# Mutational analysis of a minibinder against an acyl carrier protein

A surface that mixes exposed hydrocarbon with carboxylates poses a chemical problem: a binder must cover the nonpolar side chains without burying unpaired charges. The acyl carrier protein of Metakinetoplastina presents such a site, largely on helices. All structures and binding outcomes described here were computed, and none was measured in the laboratory.

Target sequence: MLRVAPRAAVVLAASHRCYADHSESATRSGQYLLNKDDVLTRVLEVVKNFEKVDAAKVTPESHFINDLGLDSLDVVEVVMALEQEFILDIPDHDAEKIQSIQDAVEYIAQNPMSK

Starting binder, 70 residues: GLLAEVEELIEIFKDLPELRADLEEVREMIEAGIPMGSIAWRAARTMVKYGEAEPNADRLRRFINRLLNQ

This is the structural model for those sequences.
Amino acid sequence: MLRVAPRAAVVLAASHRCYADHSESATRSGQYLLNKDDVLTRVLEVVKNFEKVDAAKVTPESHFINDLGLDSLDVVEVVMALEQEFILDIPDHDAEKIQSIQDAVEYIAQNPMSK
Amino acid sequence: GLLAEVEELIEIFKDLPELRADLEEVREMIEAGIPMGSIAWRAARTMVKYGEAEPNADRLRRFINRLLNQ
């Protein structure tokens, strides 16, 4: 109960309430959306810090399985780490389509809930 | 089948409430006819959150990897 519960961000269902559509939308009209270059930098850092990943092989186009040698469950771990980094809840059907650094960056940068 | 496997996993992990609750959601998704890819990802998230080796964690991991490779 006391320390940083690892799934507190995951149970942010209450905090994922996307504001009243008027105010929230206005705040998100480009100003709240993350800069794509910043997203890429943060995604690269998360992936490079994965123990199984050779940081020297990580590029903006790296495929998690084909290029970085991760297995399917490793990819799930990476995506969940990205969710924690950006305080984001990625629906399962979207998450299964994220297979590369580029896929992750595009999804996160376009998602107005990313932080 | 698949429902029977999930129900077995739920019983095996009944003493881990977070894992059990997530597996029950997986069962509900199967009953609702959700596409298998989404079910596999939800189940895999459960394994990652759980994170630790238990005596039967390998069964869960193998089940999930099988689903993810479908």
């Amino acid at each position: 109960m006391l320390r940083v519960a690892p799934r507190a961000a995951v149970v942010l269902a209450a905090s994922h309430r996307c504001y009243a559509d008027h105010s929230e939308s206005a705040t998100r009209s480009g100003q709240y959306l993350l800069n794509k270059d910043d997203v890429l930098t943060r995604v690269l850092e998360v992936v490079k810090n994965f123990e199984k990943v050779d940081a020297a092989k990580v590029t903006p186009e790296s495929h998690f399985i084909n290029d970085l040698g991760l297995d399917s469950l490793d990819v799930v771990e990476v995506v969940m780490a990205l969710e924690q980094e950006f305080i984001l809840d990625i629906p399962d059907h979207d998450a299964e389509k994220i297979q590369s650094i580029q896929d992750a960056v595009e999804y996160i940068a376009q998602n107005p809930m990313s932080k | 089948g698949l429902l029977a496997e999930v129900e077995e996993l739920i019983e095996i992990f009944k003493d881990l409430p977070e894992l059990r609750a997530d597996l029950e959601e997986v069962r509900e998704m199967i009953e609702a006819g959700i596409p298998m890819g989404s079910i596999a990802w939800r189940a895999a998230r459960t394994m990652v959150k759980y994170g630790e080796a238990e005596p039967n964690a390998d069964r869960l991991r193998r089940f999930i990897n099988r689903l993810l490779n479908q």

The binder met the target through helices 3 and 4. Each design was built on, and compared with, the incumbent, the best design up to that point. Target residues are labelled as such, and all others belong to the binder.

## 1. E18Y, R42S, R45F, I64V

R42 formed a salt bridge with target D92, R45 with target E83 and D92, and I64 grazed target L73. E18 made no stable contact. With these mutations, the binder was predicted to grip the target worse. It could not be placed reliably, so the cost of losing the arginines remained uncertain.

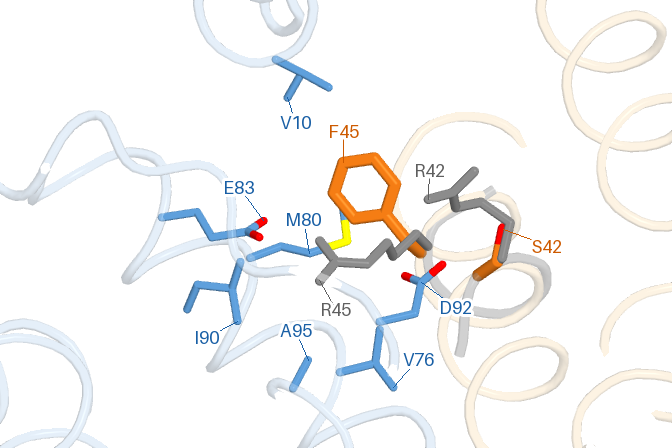
R45F and R42S, overlaid on the earlier pose near target M80, E83 and D92, with old side chains gray, new ones orange and target residues blue. In every panel, a dashed line is a polar contact in that particular model; a bond that most other predictions lack is treated as absent in the text.

## 2. G37K

G37, in a loop, only brushed target E96. G37K was predicted to be binding-neutral and was not kept. The lysine lay against E96 without a salt bridge, which may explain why it added little.

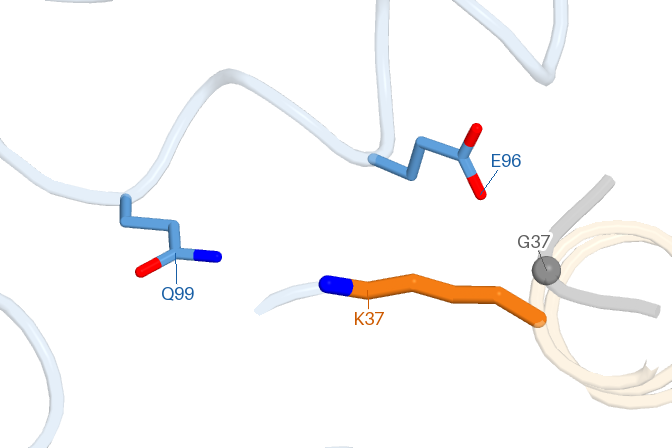
G37K with target E96 and Q99.

## 3. N69D

N69, on helix 4, hydrogen-bonded to target S72. In the presence of N69D, predicted binding was greatly enhanced, and this design became the incumbent. Aspartate kept the bond, and its carboxylate was probably a stronger acceptor for the serine hydroxyl than the amide had been. N65 also gained a hydrogen bond to target D71, and S38 a contact with target D92.

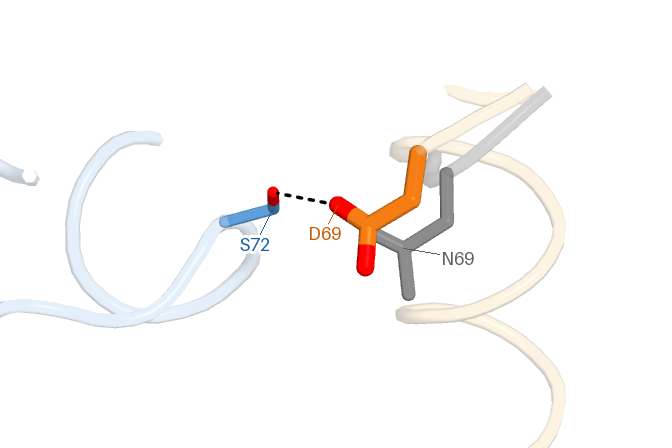
N69D with target S72.

## 4. A44G, M47F, V48I

On helix 3, A44 rested on target V76, M47 grazed target L73, and V48 contacted target L73, E77 and M80. Benchmarked against the incumbent, this variant ranked higher for predicted binding, and all three mutations were carried forward. F47 settled against L73, I48 additionally reached V76, and G44 made only light contact. Fuller coverage of the nonpolar patch was a plausible cause, although no mutation could be credited alone.

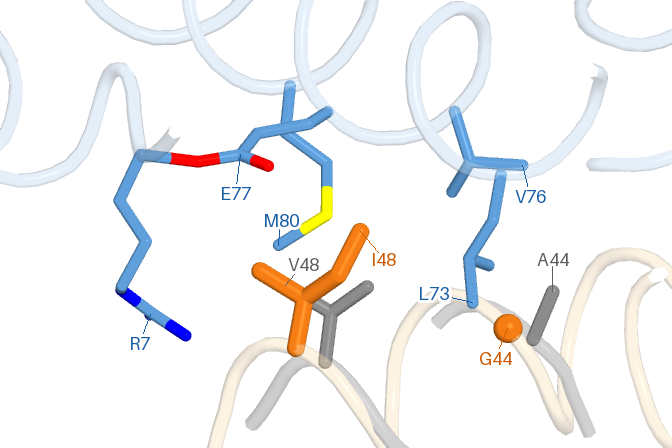
V48I and A44G with target L73, V76, E77 and M80.

## 5. R42H, R45Y, I64M, N65K

R42 now only brushed target D92, while R45 retained its salt bridges. I64 contacted target L73, and N65 hydrogen-bonded to target D71 and the L73 backbone. The mutant was expected to bind far less avidly than the incumbent. No reliable complex emerged, leaving the cause unresolved.

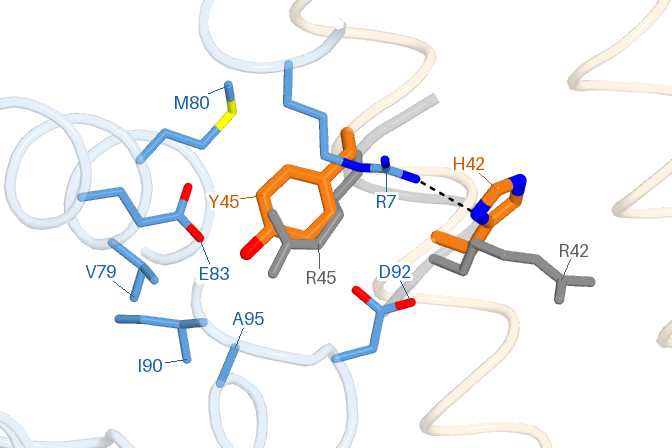
R45Y and R42H with target M80, E83 and D92.

## 6. R42M, I48T, D69I

R42 grazed target D92, I48 spanned target L73, V76, E77 and M80, and D69 bonded to target S72. This variant showed much poorer predicted binding. M42 remained marginal, T48 lost L73 and V76, and I69 made no stable contact. Both the reduced nonpolar cover and the missing hydrogen bond probably mattered.

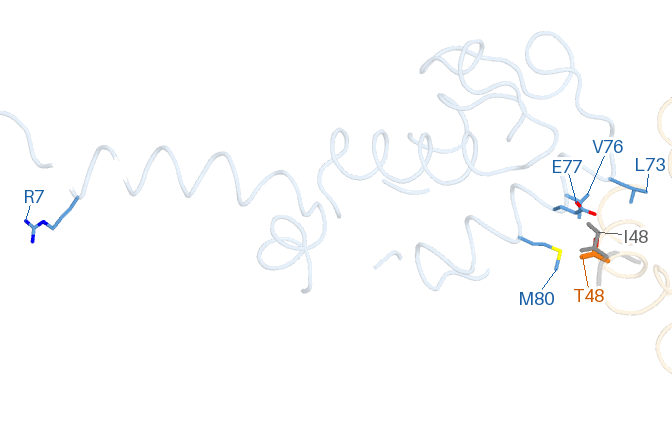
I48T with target L73, V76, E77 and M80.

## 7. R45K, I48L, E52F, L68I

R45 paired with target E83 and D92, I48 covered the nonpolar patch, E52 lay near the like-charged target E77, and L68 contacted target S72 and L73. With these mutations, the modelled binder gripped the target far worse. K45 and L48 kept their predecessors' partners, and F52 had none. I68 lost L73, suggesting that a β-branched side chain fitted poorly there.

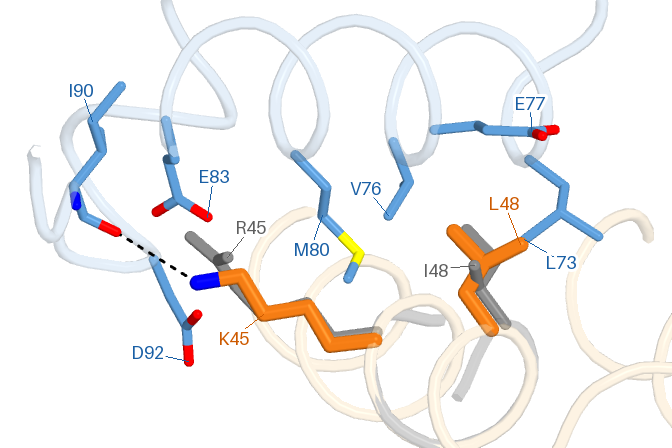
R45K and I48L with target L73, V76, M80, E83 and D92.

## 8. V26S

V26, on helix 2, made no stable target contact. V26S was a predicted loss for binding. Serine made no contact either, so the interface did not explain the result. A polar residue may have loosened the binder's own fold.

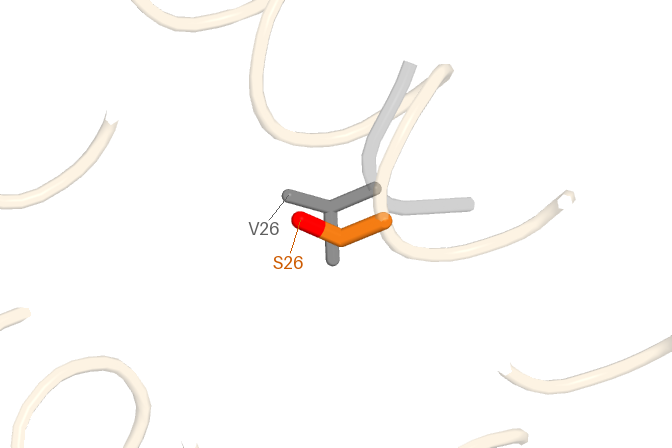
V26S, with no target residue close enough to be drawn.

## 9. W41L, I48V, E52D, N65E

W41 lay across target V75, V76, V79, D92, A95 and E96. I48 covered target L73 and its neighbours, E52 sat near target E77, and N65 bonded to target D71. In the presence of these mutations, predicted binding was sharply diminished. L41 reached none of the valines, V48 lost L73, D52 made no contact, and E65 brought negative charge beside D71. Lost packing and repulsion probably both contributed.

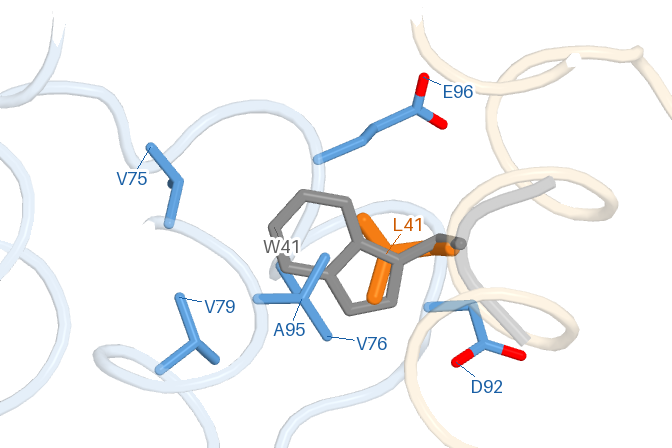
W41L with target V75, V76, V79, D92, A95 and E96.

## 10. L16V

L16 occupied a loop with no stable target contact. Benchmarked against the incumbent, L16V ranked about equally for predicted binding and was not kept. Valine likewise stayed clear of the target, consistent with a tolerated change outside the interface.

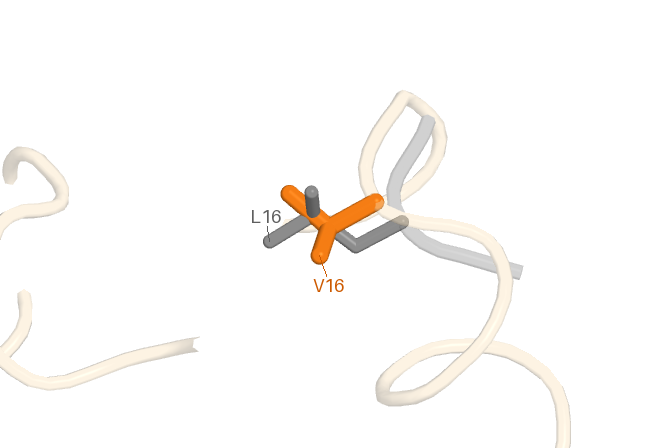
L16V, with no target residue near enough to be shown.

## 11. W41V, I48Y, I64W

W41 covered the target's valines, while I48 and I64 both touched target L73. The mutant was expected to bind much less avidly than the incumbent. V41 lost target V75, V76 and V79, and Y48, despite its size, lost L73 and V76. W64 added target S72, but bulk there apparently could not replace the packing lost from helix 3.

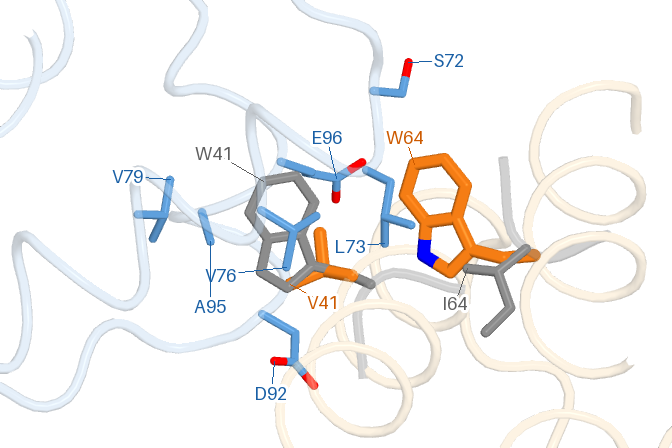
W41V and I64W with target S72, L73, V76, V79 and A95.

## 12. L68V

L68 rested against target S72 and L73. The L68V variant showed far poorer computed binding. Valine kept S72 but lost L73, as isoleucine had, and R61 lost its salt bridge to target D71. This single mutation suggested that leucine's length and shape were needed to reach L73.

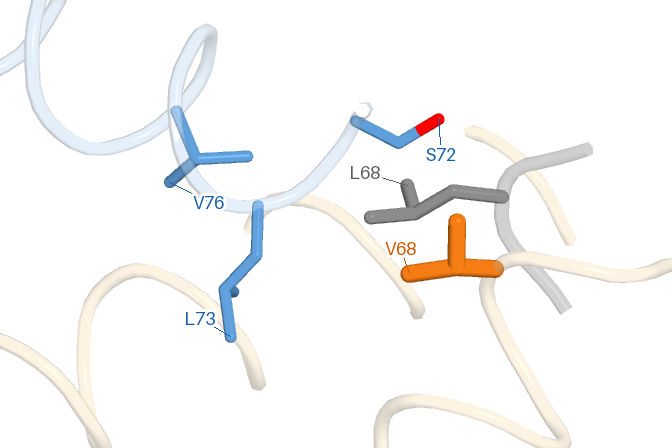
L68V with target S72, L73 and V76.

## 13. R45E, F47M, E52A, L68F

R45 paired with target E83 and D92, F47 and L68 contacted target L73, and E52 lay near target E77. With these mutations, the binder was predicted to grip the target far worse. M47 retained L73, and A52 made no contact. The likelier liabilities were E45, which faced the carboxylates of E83 and D92, and F68, which exchanged L73 for target V76.

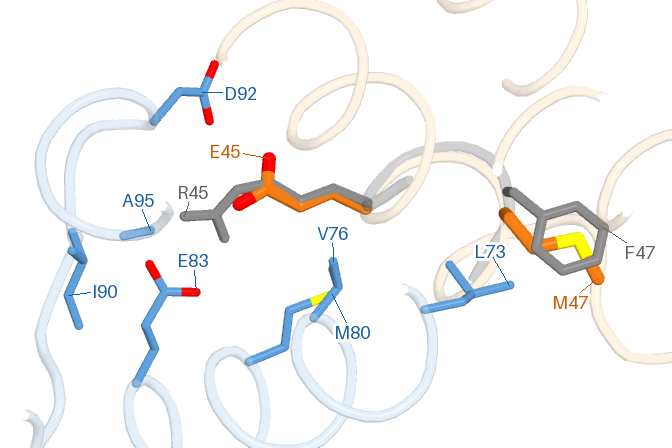
R45E and F47M with target L73, M80, E83 and D92.

## 14. W41R, G44K, I48K, N65Q

W41 and I48 covered the nonpolar patch, G44 skimmed target L73 and V76, and N65 bonded to target D71. The combination was a large predicted loss for binding. No dependable pose was obtained, but placing charged side chains over hydrocarbon was a plausible cause, even on an acidic target.

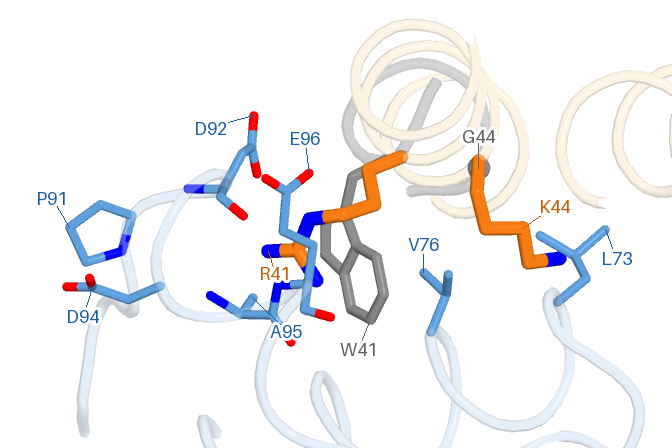
W41R and G44K, overlaid on the earlier pose near target L73, V76, D92 and E96.

## 15. R45V, E52L, R61S, N65I

R45 formed salt bridges with target E83 and D92, and R61 with target D71 and D74. E52 lay near target E77, R61 near the like-charged target K52, and N65 hydrogen-bonded to target D71 and the L73 backbone. In the presence of these mutations, predicted binding was enhanced, and the design became the incumbent.

V45 kept only target M80, I65 lay against D71 and L73, S61 grazed L73, and L52 made no stable contact. Relief of like-charge pairs, together with nonpolar packing, may have outweighed the lost polar bonds, but the individual effects were not separated.

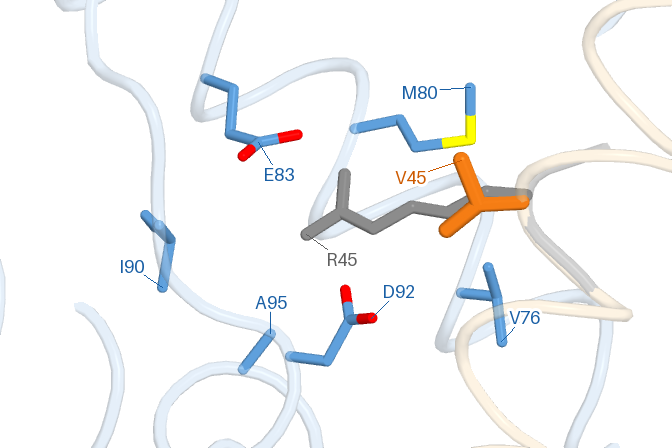
R45V with target M80, E83 and D92.

## 16. F47I, I65K, L68F

All three original residues touched target L73, with I65 also meeting target D71 and L68 target S72. Benchmarked against the incumbent, this variant ranked far lower for predicted binding. I47 only skimmed L73, K65 kept L73 but lost D71, and F68 again exchanged L73 for target V76. I48 also lost L73, suggesting that the cluster around this leucine had opened.

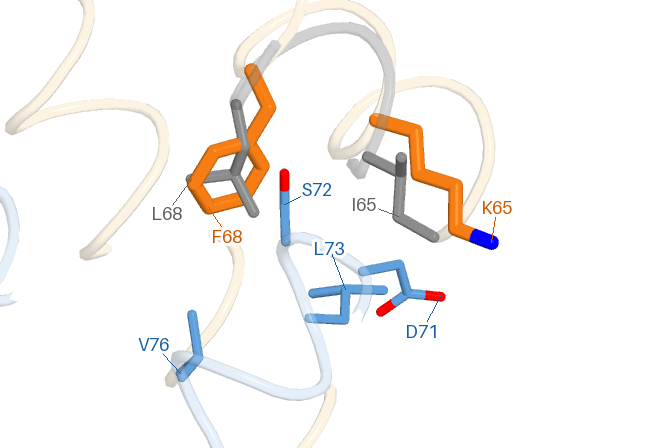
L68F and I65K with target D71, S72, L73 and V76.

## 17. F47M, I48A, K49L, L68A

F47, I48 and L68 surrounded target L73, and K49 contacted target M80. The mutant was expected to bind far less avidly than the incumbent. Its placement was uncertain, although the alanines probably removed much of the nonpolar contact surface.

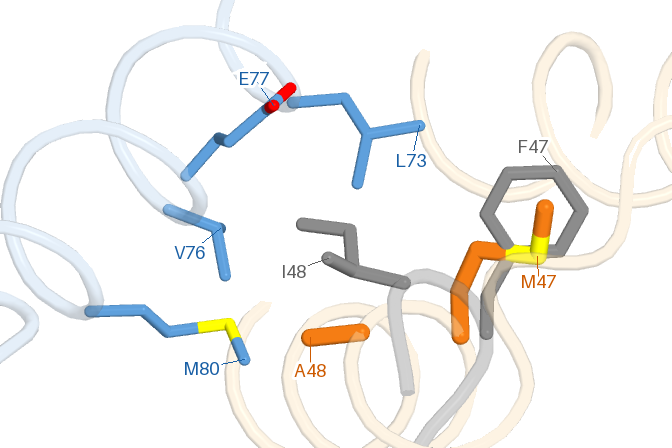
I48A and F47M, overlaid on the earlier pose near target L73, V76, E77 and M80.

## The best design and the preferences of the site

Design 15 was the best overall, with a confidently modelled interface and far better predicted binding than the start. It carried A44G, R45V, M47F, V48I, E52L, R61S, N65I and N69D.

Final sequence: GLLAEVEELIEIFKDLPELRADLEEVREMIEAGIPMGSIAWRAGVTFIKYGLAEPNADRLSRFIIRLLDQ

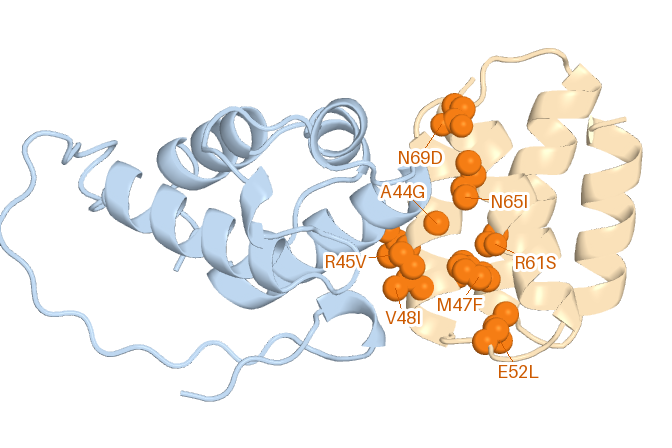
The final complex, with the target pale blue, the binder pale orange and side chains that differ from the start as orange spheres.

The predictions favored close nonpolar packing beside a well-placed hydrogen bond. Single mutations gave the clearest evidence, supporting aspartate at binder position 69 for target S72 and leucine at 68 for target L73. Combined mutations supported tryptophan at 41 across target V75, V76, V79 and A95, and isoleucine at 48 across target L73, V76, E77 and M80. F47 and I65 completed the cover of L73, while V45 and K49 met M80.

The salt bridges from positions 45 and 61 were dispensable in the best combination. The predictions disfavored serine at 26 and designs with smaller residues at 41 or 48, replacements for L68, charges over the nonpolar patch, or glutamates at 45 or 65 facing the target's carboxylates.